Mutations in a minibinder against Plasmodiophora brassicae profilin

The target is profilin from Plasmodiophora brassicae.

Target sequence: MLPGVVCGAETRVGRALDAAADLRAELSSIAVIDGAQVVAGTVEPSPAEVDSILALFQDRDEAMVNGIAFAGNRFDTHRFYPDAGLVYGRRGDSNSGEGVCVHRVRGADGGGGGRVLLVVFTYALPTLSARAIPLVQKFAQANLVH

Starting binder sequence: MSEELKEFERKLEKVETIMEVDHLLFDIQREQSEELVQKGIKSTEGVDAGNVKAFLSALKKAAQKVIEKLAQ

Backbone model:
């Protein structure tokens, strides 16, 4: 079943997510966060989850210890690549679990430079991080960077 | 690139979980992309970018076979 846009569907970002059926078919969930605001998504992370996601890139040790909380689930952080704007991990069984990634989109333009957008998304087998992350990066580059 | 694929296949023989396969694939994919950027090569252009794409495609094929085995 293809996850539908349930938050921010009327926004430009929400319409872009809605149009990206091929991307959404690869994912379990996806949300776009601008500042402390969820702009659009197929799920809506809680305010506490948004705050934690915003903080992920500030300290490697904290990110590795605290993990990633999203859509009611906690994931263990496995990789921390701040230069690429990526933090990703997994939850559940090593052969059947679910992946998560938070992608920090540099150069996003909400009317001025220096604005930070985050895209957080999950995926399950058969989709791996090596597949999901480039697809989301491509979506972000095409739709979230001006 | 042939020797790098053989080394990847040897690493795949040692993994016990799909999680480990995912980590190996993504780490190599990220390393290849960083090399292109350091050389000033856009990821979608030129012979070097094409060689990287072919290499990554071969890695993904090898990994898929292992994933199917581990998922049984």
């Amino acid at each position: 079943m293809l996850p539908g846009v349930v938050c921010g569907a009327e926004t430009r970002v929400g319409r872009a997510l809605d149009a990206a059926a091929d991307l959404r078919a690869e994912l379990s969930s996806i949300a776009v966060i601008d500042g402390a605001q969820v702009v659009a998504g197929t799920v809506e992370p809680s305010p506490a989850e948004v705050d934690s996601i915003l903080a992920l890139f500030q300290d490697r040790d904290e990110a590795m210890v605290n993990g990633i909380a999203f859509a009611g689930n906690r994931f263990d952080t496995h990789r921390f690549y701040p230069d690429a704007g990526l933090v990703y991990g997994r939850r559940g069984d090593s052969n059947s679990g679910e992946g998560v990634c938070v992608h920090r989109v540099r150069g996003a333009d909400g009317g001025g430079g220096g604005r930070v957008l985050l895209v957080v998304f999950t995926y399950a087998l058969p989709t791996l991080s090596a597949r999901a992350i480039p697809l989301v990066q491509k979506f972000a580059q095409a739709n979230l960077v001006h | 690139m042939s020797e790098e694929l053989k080394e990847f296949e040897r690493k795949l023989e040692k993994v016990e979980t799909i999680m480990e396969v995912d980590h190996l694939l993504f780490d190599i994919q990220r390393e290849q992309s960083e090399e292109l950027v350091q050389k000033g090569i856009k990821s979608t252009e030129g012979v070097d970018a094409g060689n990287v794409k072919a290499f990554l495609s071969a890695l993904k094929k090898a990994a898929q076979k292992v994933i199917e085995k581990l998922a049984q």

Nothing here is measured: all structures and effects on binding are computed predictions.

1. The starting binder is the first template, the best design so far, on which each mutation is made. Asp22Trp replaces an aspartate in its second helix that forms a salt bridge with target Arg90, hydrogen-bonds to target Ser129 and Ala130, and touches target Leu128. Computed for Asp22Trp: weaker binding to the target. The variant cannot be placed reliably, but a bulky, neutral indole is presumably a poor substitute for a carboxylate among these polar partners. The template is unchanged.

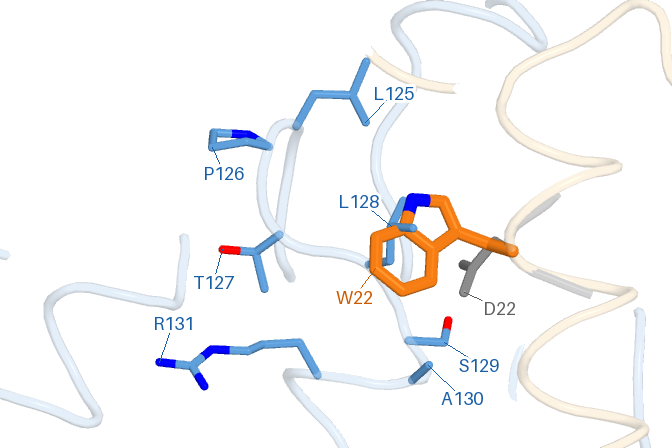
Asp22Trp, laid onto the template's pose, with the old side chain gray, the new one orange and target residues Leu125 to Arg131 blue. Dashes in these pictures mark polar contacts in a single prediction; only those that persist from model to model count as bonds in the text.

2. Asp22Arg reverses the charge facing target Arg90 and Ser129. With Asp22Arg, predicted binding weakens. No dependable arrangement of the complex emerges, plausibly because the salt bridge gives way to repulsion between two arginines. The template keeps Asp22.

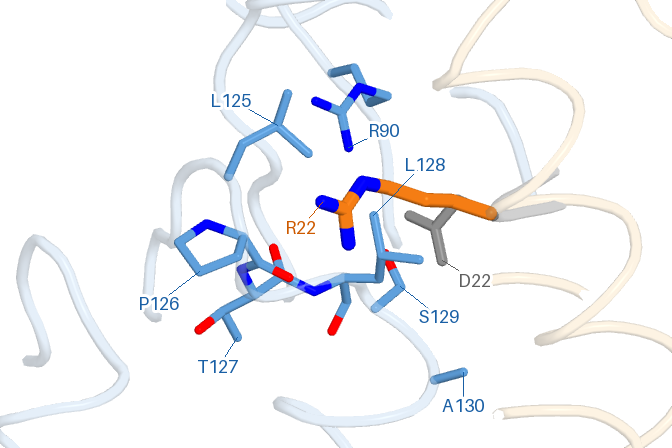
Asp22Arg, laid onto the template's pose, with target Arg90, Leu128, Ser129 and Ala130.

3. Met19Arg changes a second-helix methionine that rests against target His78, Arg90 and Ser94 and shares a backbone hydrogen bond with that serine. The Met19Arg variant, set against the template, is a weaker predicted binder and is dropped. Its contacts are uncertain, though a positive charge is likely to sit poorly beside target Arg90.

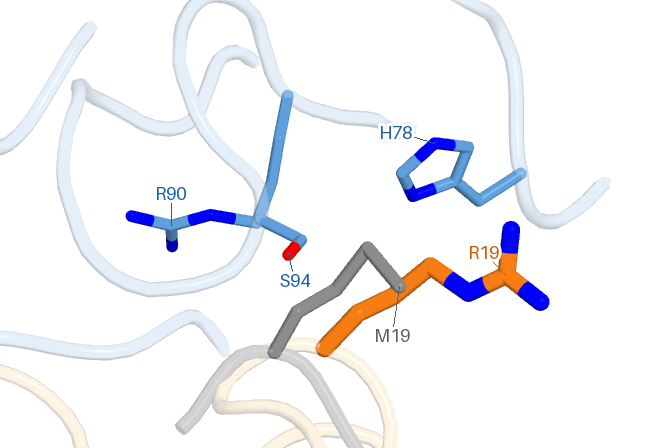
Met19Arg with target His78, Arg90 and Ser94.

4. Val21Ile/His23Ile alters two positions in the second helix. Binder Val21 has no lasting contact with the target, while binder His23 hydrogen-bonds to target His78 and touches target Arg79 and Tyr88. Computed for the pair: tighter binding, and the variant becomes the template. Binder Ile21 remains out of steady contact, and Ile23 touches only target His78. Binder Phe26 trades target Tyr81 for Pro134, and binder Asp22 loses some contact with target Ser129. The histidine's hydrogen bond appears dispensable, and a nonpolar surface may suit the site better, but neither mutation can be credited alone.

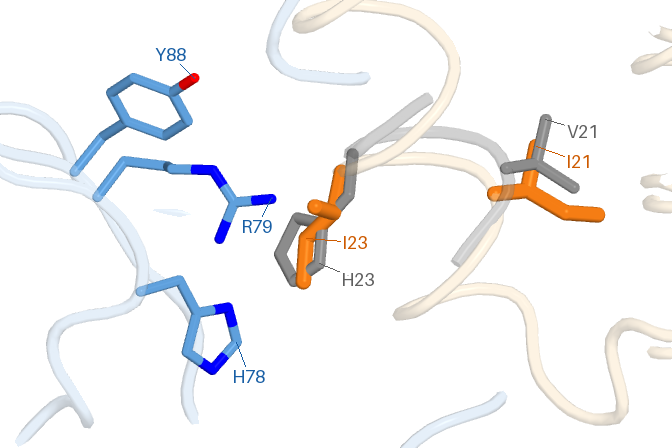
Val21Ile/His23Ile with target His78, Arg79 and Tyr88.

5. Ile67Phe enlarges a fourth-helix residue that only grazes target Leu128. With Ile67Phe, modelled binding weakens, so the isoleucine stays. The ring finds no steady partner on the target, although binder Thr17 and Leu70 now reach target Asn95. These contacts do not explain the loss.

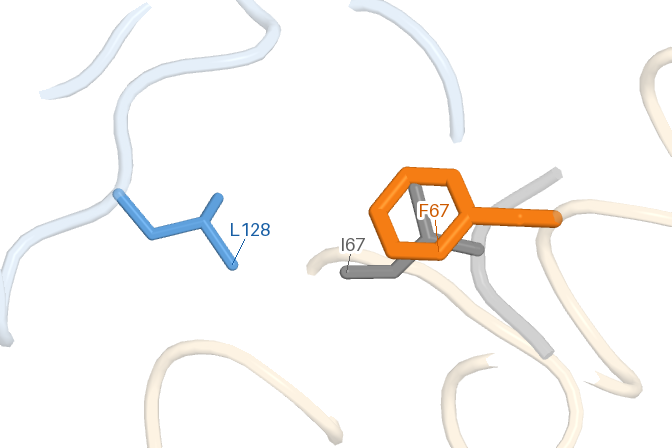
Ile67Phe with target Leu128.

6. Ile18Ala shortens a residue at the start of the second helix that lies against target Asn95 and Leu125 and hydrogen-bonds through its backbone to target Ser94 and Asn95. The variant is a weaker predicted binder than the template and is set aside. Alanine keeps all these partners, while contacts shift nearby: binder Met19 leaves target His78, and binder Phe26 exchanges target Ala130 and Pro134 for Tyr81. A methyl group probably buries less nonpolar surface against target Leu125 than isoleucine does.

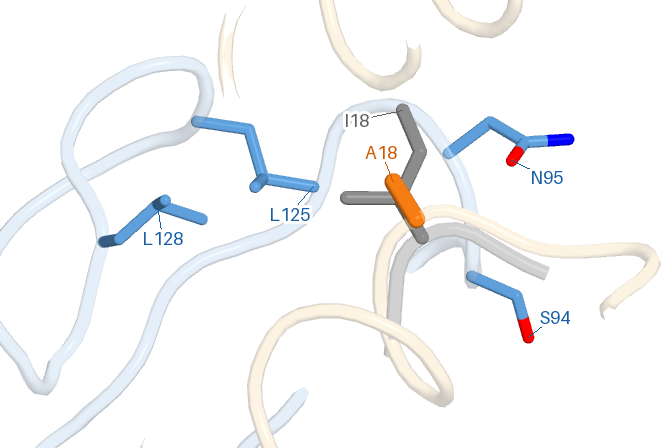
Ile18Ala with target Ser94, Asn95, Leu125 and Leu128.

7. Ile18Asp/Met19Ser puts short polar groups in place of the nonpolar pair that covers target His78, Arg90, Ser94, Asn95 and Leu125. Computed for this pair: much weaker binding, and neither mutation is kept. The model cannot locate the binder with confidence. Loss of hydrophobic cover and the cost of burying a charge are reasonable explanations, but each mutation's share is unknown.

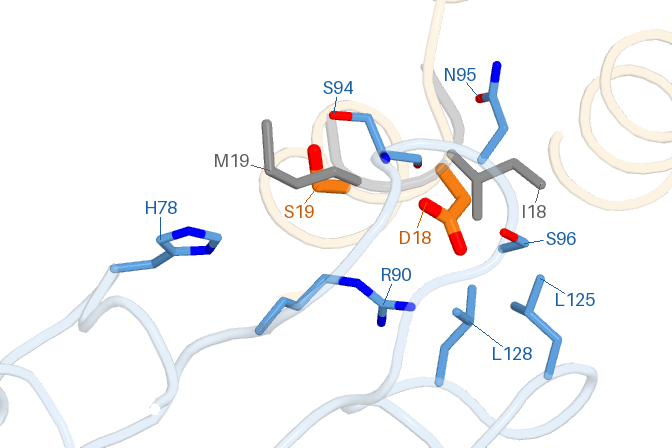
Ile18Asp/Met19Ser, laid onto the template's pose, with target His78, Arg90, Ser94, Asn95 and Leu125.

8. Asp22Ser substitutes a small, neutral side chain for the carboxylate that pairs with target Arg90 and hydrogen-bonds to target Ser129. With Asp22Ser, predicted binding weakens sharply, and the template stands. No reliable complex is obtained. Serine is unlikely to crowd the site, so the loss common to serine, tryptophan and arginine points to a need for the carboxylate itself.

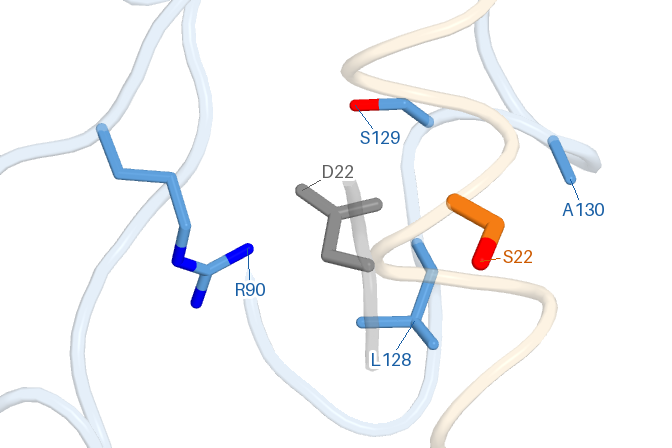
Asp22Ser, laid onto the template's pose, with target Arg90, Leu128, Ser129 and Ala130.

9. Ile23Trp introduces a large aromatic group where isoleucine touches only target His78. The Ile23Trp variant, set against the template, is a far stronger predicted binder and takes its place. Tryptophan spans target His78 and Arg79. Binder Asp22 gains a hydrogen bond to the backbone of target Ala130, and binder Phe26 returns to target Tyr81 while leaving target Ser129 and Pro134. The broad indole face probably suits histidine and arginine, both of which associate readily with aromatic rings.

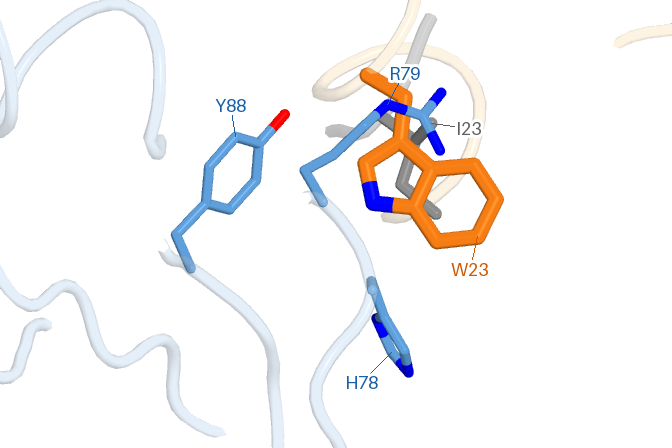
Ile23Trp with target His78, Arg79 and Tyr88.

10. Thr17Asn/Ile41Leu changes a loop residue touching target Ser94 and Asn95 and a third-helix residue touching target Ala130. Computed for the pair: much weaker binding, so the template is retained. Binder Asn17 reaches only target Ser94, and binder Leu41 has no steady partner. Binder Asp22 and Phe26 also lose their hold on target Ala130, as does binder Glu34 on target Pro134. These modest changes of shape may unseat the binder from that target helix, though the trial cannot say which is responsible.

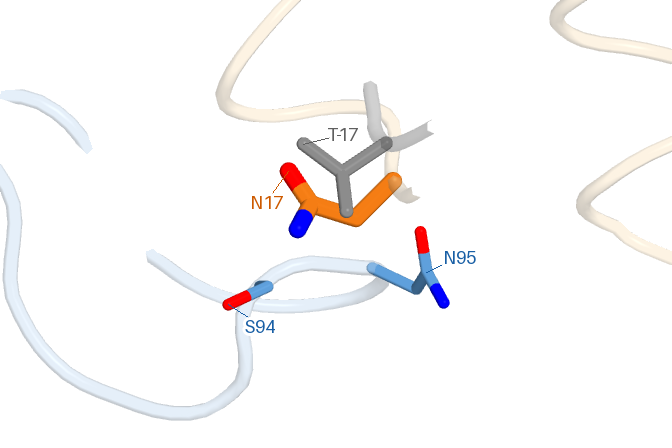
Thr17Asn with target Ser94 and Asn95.

11. Met19Tyr/Arg30Tyr replaces the methionine against target His78, Arg90 and Ser94 and, farther along the second helix, an arginine resting on target Tyr81. With both tyrosines, predicted binding holds about steady, and the template does not change. Binder Tyr19 leaves target His78, keeps Arg90 and Ser94, reaches Asp93 and Gly97, and hydrogen-bonds to the target backbone at Arg91 and Gly92. Binder Tyr30 touches target Tyr81 and Ala84. The added contacts may be offset by the cost of stripping water from polar groups, or by the lost hydrogen bond between binder Asp22 and target Ala130. The two mutations could also cancel each other.

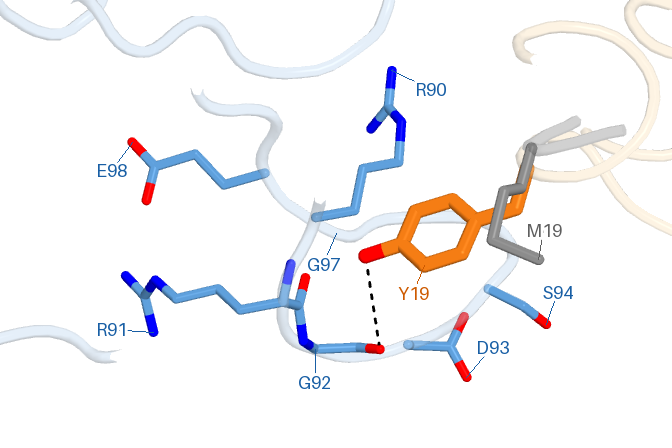
Met19Tyr with target Arg90 to Ser94, Gly97 and Glu98.

12. Met19Glu places an acid where methionine meets target His78, Arg90 and Ser94. The variant is a far weaker predicted binder than the template and is discarded. Its position on the target is unresolved. Although glutamate could in principle pair with target Arg90, this result and that of Met19Arg suggest that the site prefers an uncharged side chain with ample nonpolar surface.

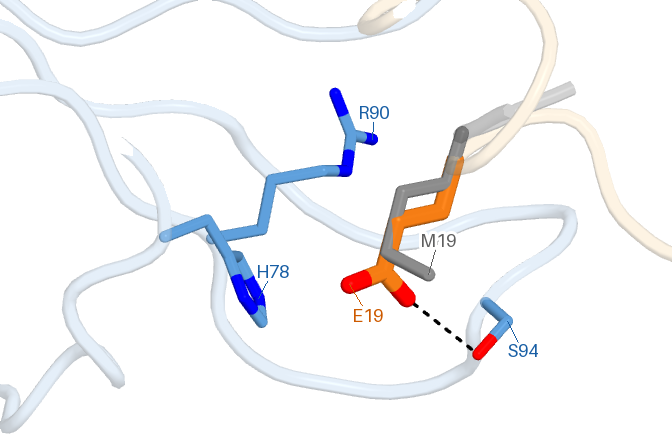
Met19Glu with target His78, Arg90 and Ser94.

13. Arg30Lys exchanges one positive side chain for another at the contact with target Tyr81. Computed for Arg30Lys: much weaker binding, and the arginine stays. There is no trustworthy structure to inspect. A flat guanidinium group may lie against the tyrosine ring as lysine's amine cannot, which would also fit the apparent tolerance of tyrosine here in trial 11.

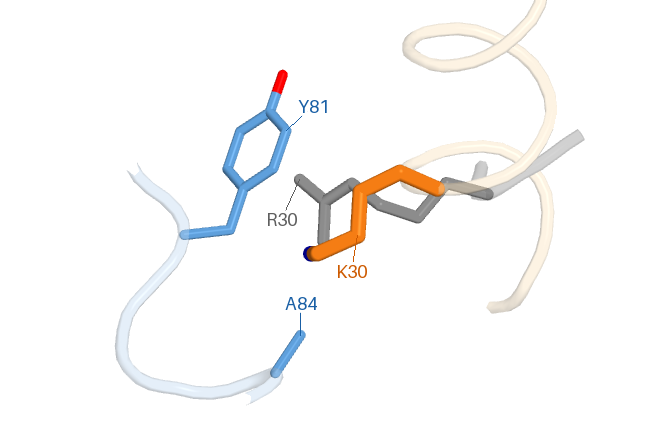
Arg30Lys with target Tyr81 and Ala84.

14. Phe26Tyr adds a hydroxyl to a second-helix ring set among target Tyr81, Leu86, Tyr88, Ala130 and Ile133. With Phe26Tyr, predicted binding improves, and the mutation joins the template. The ring keeps every partner except target Leu86, while binder Asp22 loses its hydrogen bond to target Ala130. Tyrosine preserves the aromatic character that suits this largely nonpolar patch, but no new hydrogen bond appears, and the contacts leave the gain unexplained.

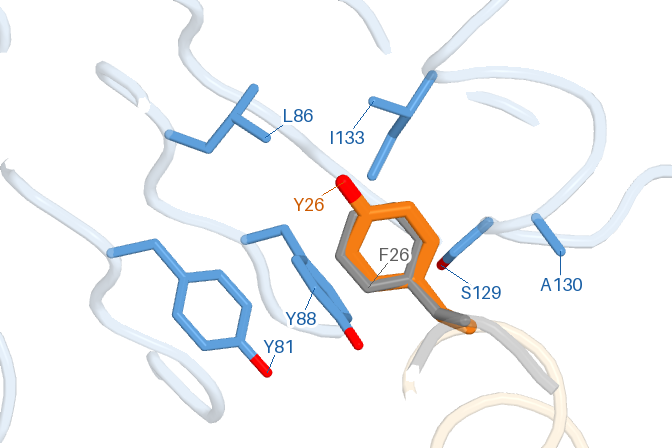
Phe26Tyr with target Tyr81, Leu86, Tyr88, Ala130 and Ile133.

15. Met19Glu/Phe55Tyr changes the methionine beside target His78, Arg90 and Ser94 together with a fourth-helix ring lying on target Pro126. Set against the template, the variant is a far weaker predicted binder and goes no further. Its contacts cannot be assigned reliably. Given trial 12, the glutamate could account for the loss, so little can be concluded about Phe55Tyr.

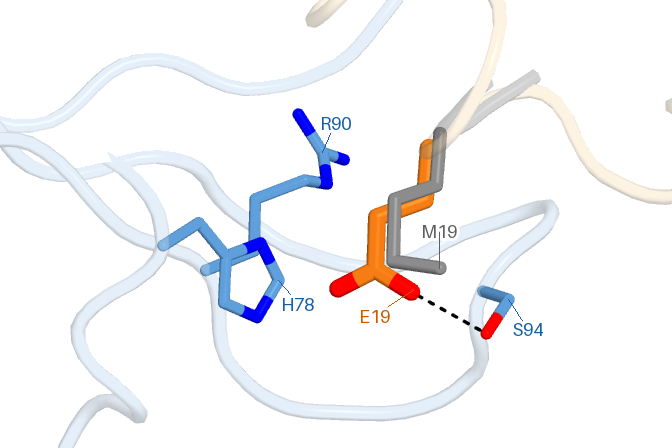
Met19Glu from the double mutant, with target His78, Arg90 and Ser94.

16. Met19Glu is made alone on the template carrying Tyr26, where methionine still meets target His78, Arg90 and Ser94. Computed for Met19Glu: much weaker binding, and the methionine is kept. Again the binder has no well-defined placement. The glutamate is thus sufficient for a large predicted loss without Phe55Tyr, probably because its charge is costly to bury.

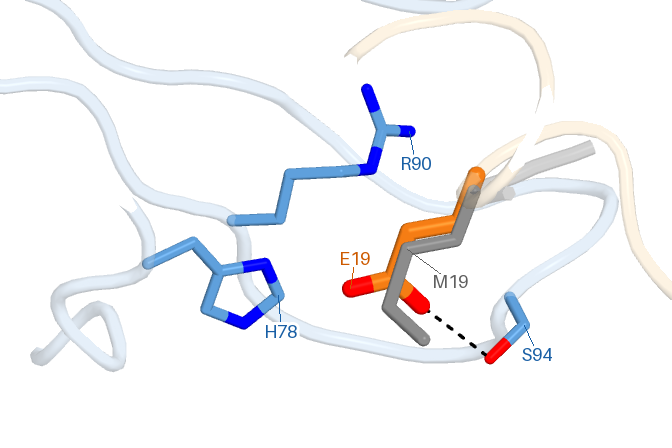
Met19Glu as a single mutation, with target His78, Arg90 and Ser94.

17. Trp23His restores the starting residue at a position where the template's tryptophan touches target His78 and Arg79 and now also hydrogen-bonds to the former. With Trp23His, predicted binding weakens greatly, so tryptophan remains. Histidine keeps the same partners and the hydrogen bond. Binder Ile18 gains a backbone hydrogen bond to target Ser94, but binder Gln38, Ala49 and Val52 lose target Ala130, Pro126 and Asn95, respectively. Tryptophan's advantage therefore seems to lie in its larger nonpolar surface, which may also help seat the rest of the binder.

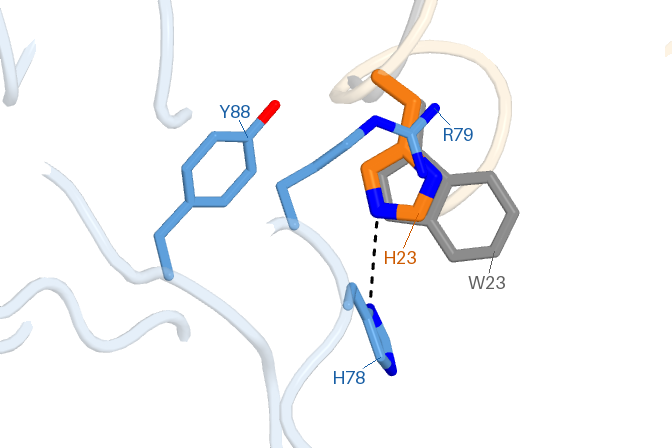
Trp23His with target His78, Arg79 and Tyr88.

The best design overall is the template from trial 14. It carries Val21Ile/His23Trp/Phe26Tyr relative to the starting binder and is predicted to bind far more strongly.

Final binder sequence: MSEELKEFERKLEKVETIMEIDWLLYDIQREQSEELVQKGIKSTEGVDAGNVKAFLSALKKAAQKVIEKLAQ

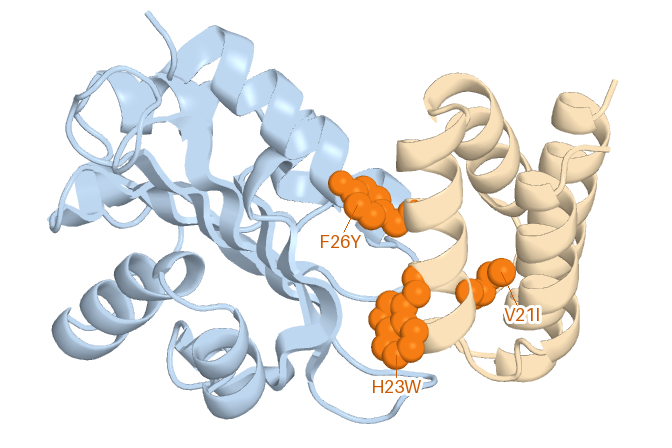
The whole final complex, with the target pale blue, the binder pale orange and the side chains of Val21Ile/His23Trp/Phe26Tyr as orange spheres.

For this target, the predictions favor an interface carried by the binder's second helix, with one acidic anchor among large nonpolar and aromatic side chains. The anchor is binder Asp22, which pairs with target Arg90 and hydrogen-bonds to target Ser129. On one side of it, binder position 18 favors isoleucine over alanine against target Asn95 and Leu125. Binder position 19 favors a sizeable uncharged residue against target Arg90 and Ser94, either methionine or possibly tyrosine. On the other side, tryptophan at binder position 23, against target His78 and Arg79, gives the clearest predicted gain, and tyrosine is preferred to phenylalanine at position 26, among target Tyr81, Tyr88 and Ile133. Binder position 30 appears to need a flat group, such as arginine's, on target Tyr81. Binder Asp27 adds a salt bridge to target Arg79, although its contribution is untested, as is that of binder Ile21 alone.

The predictions disfavor removing the binder's carboxylate at 22, placing either charge at 19, shrinking 18 or 23, and using lysine at 30, phenylalanine at 67 or the pair Thr17Asn/Ile41Leu. They favor close attention to side-chain size and shape, since a conservative exchange can cost much predicted affinity and additional contacts need not add any.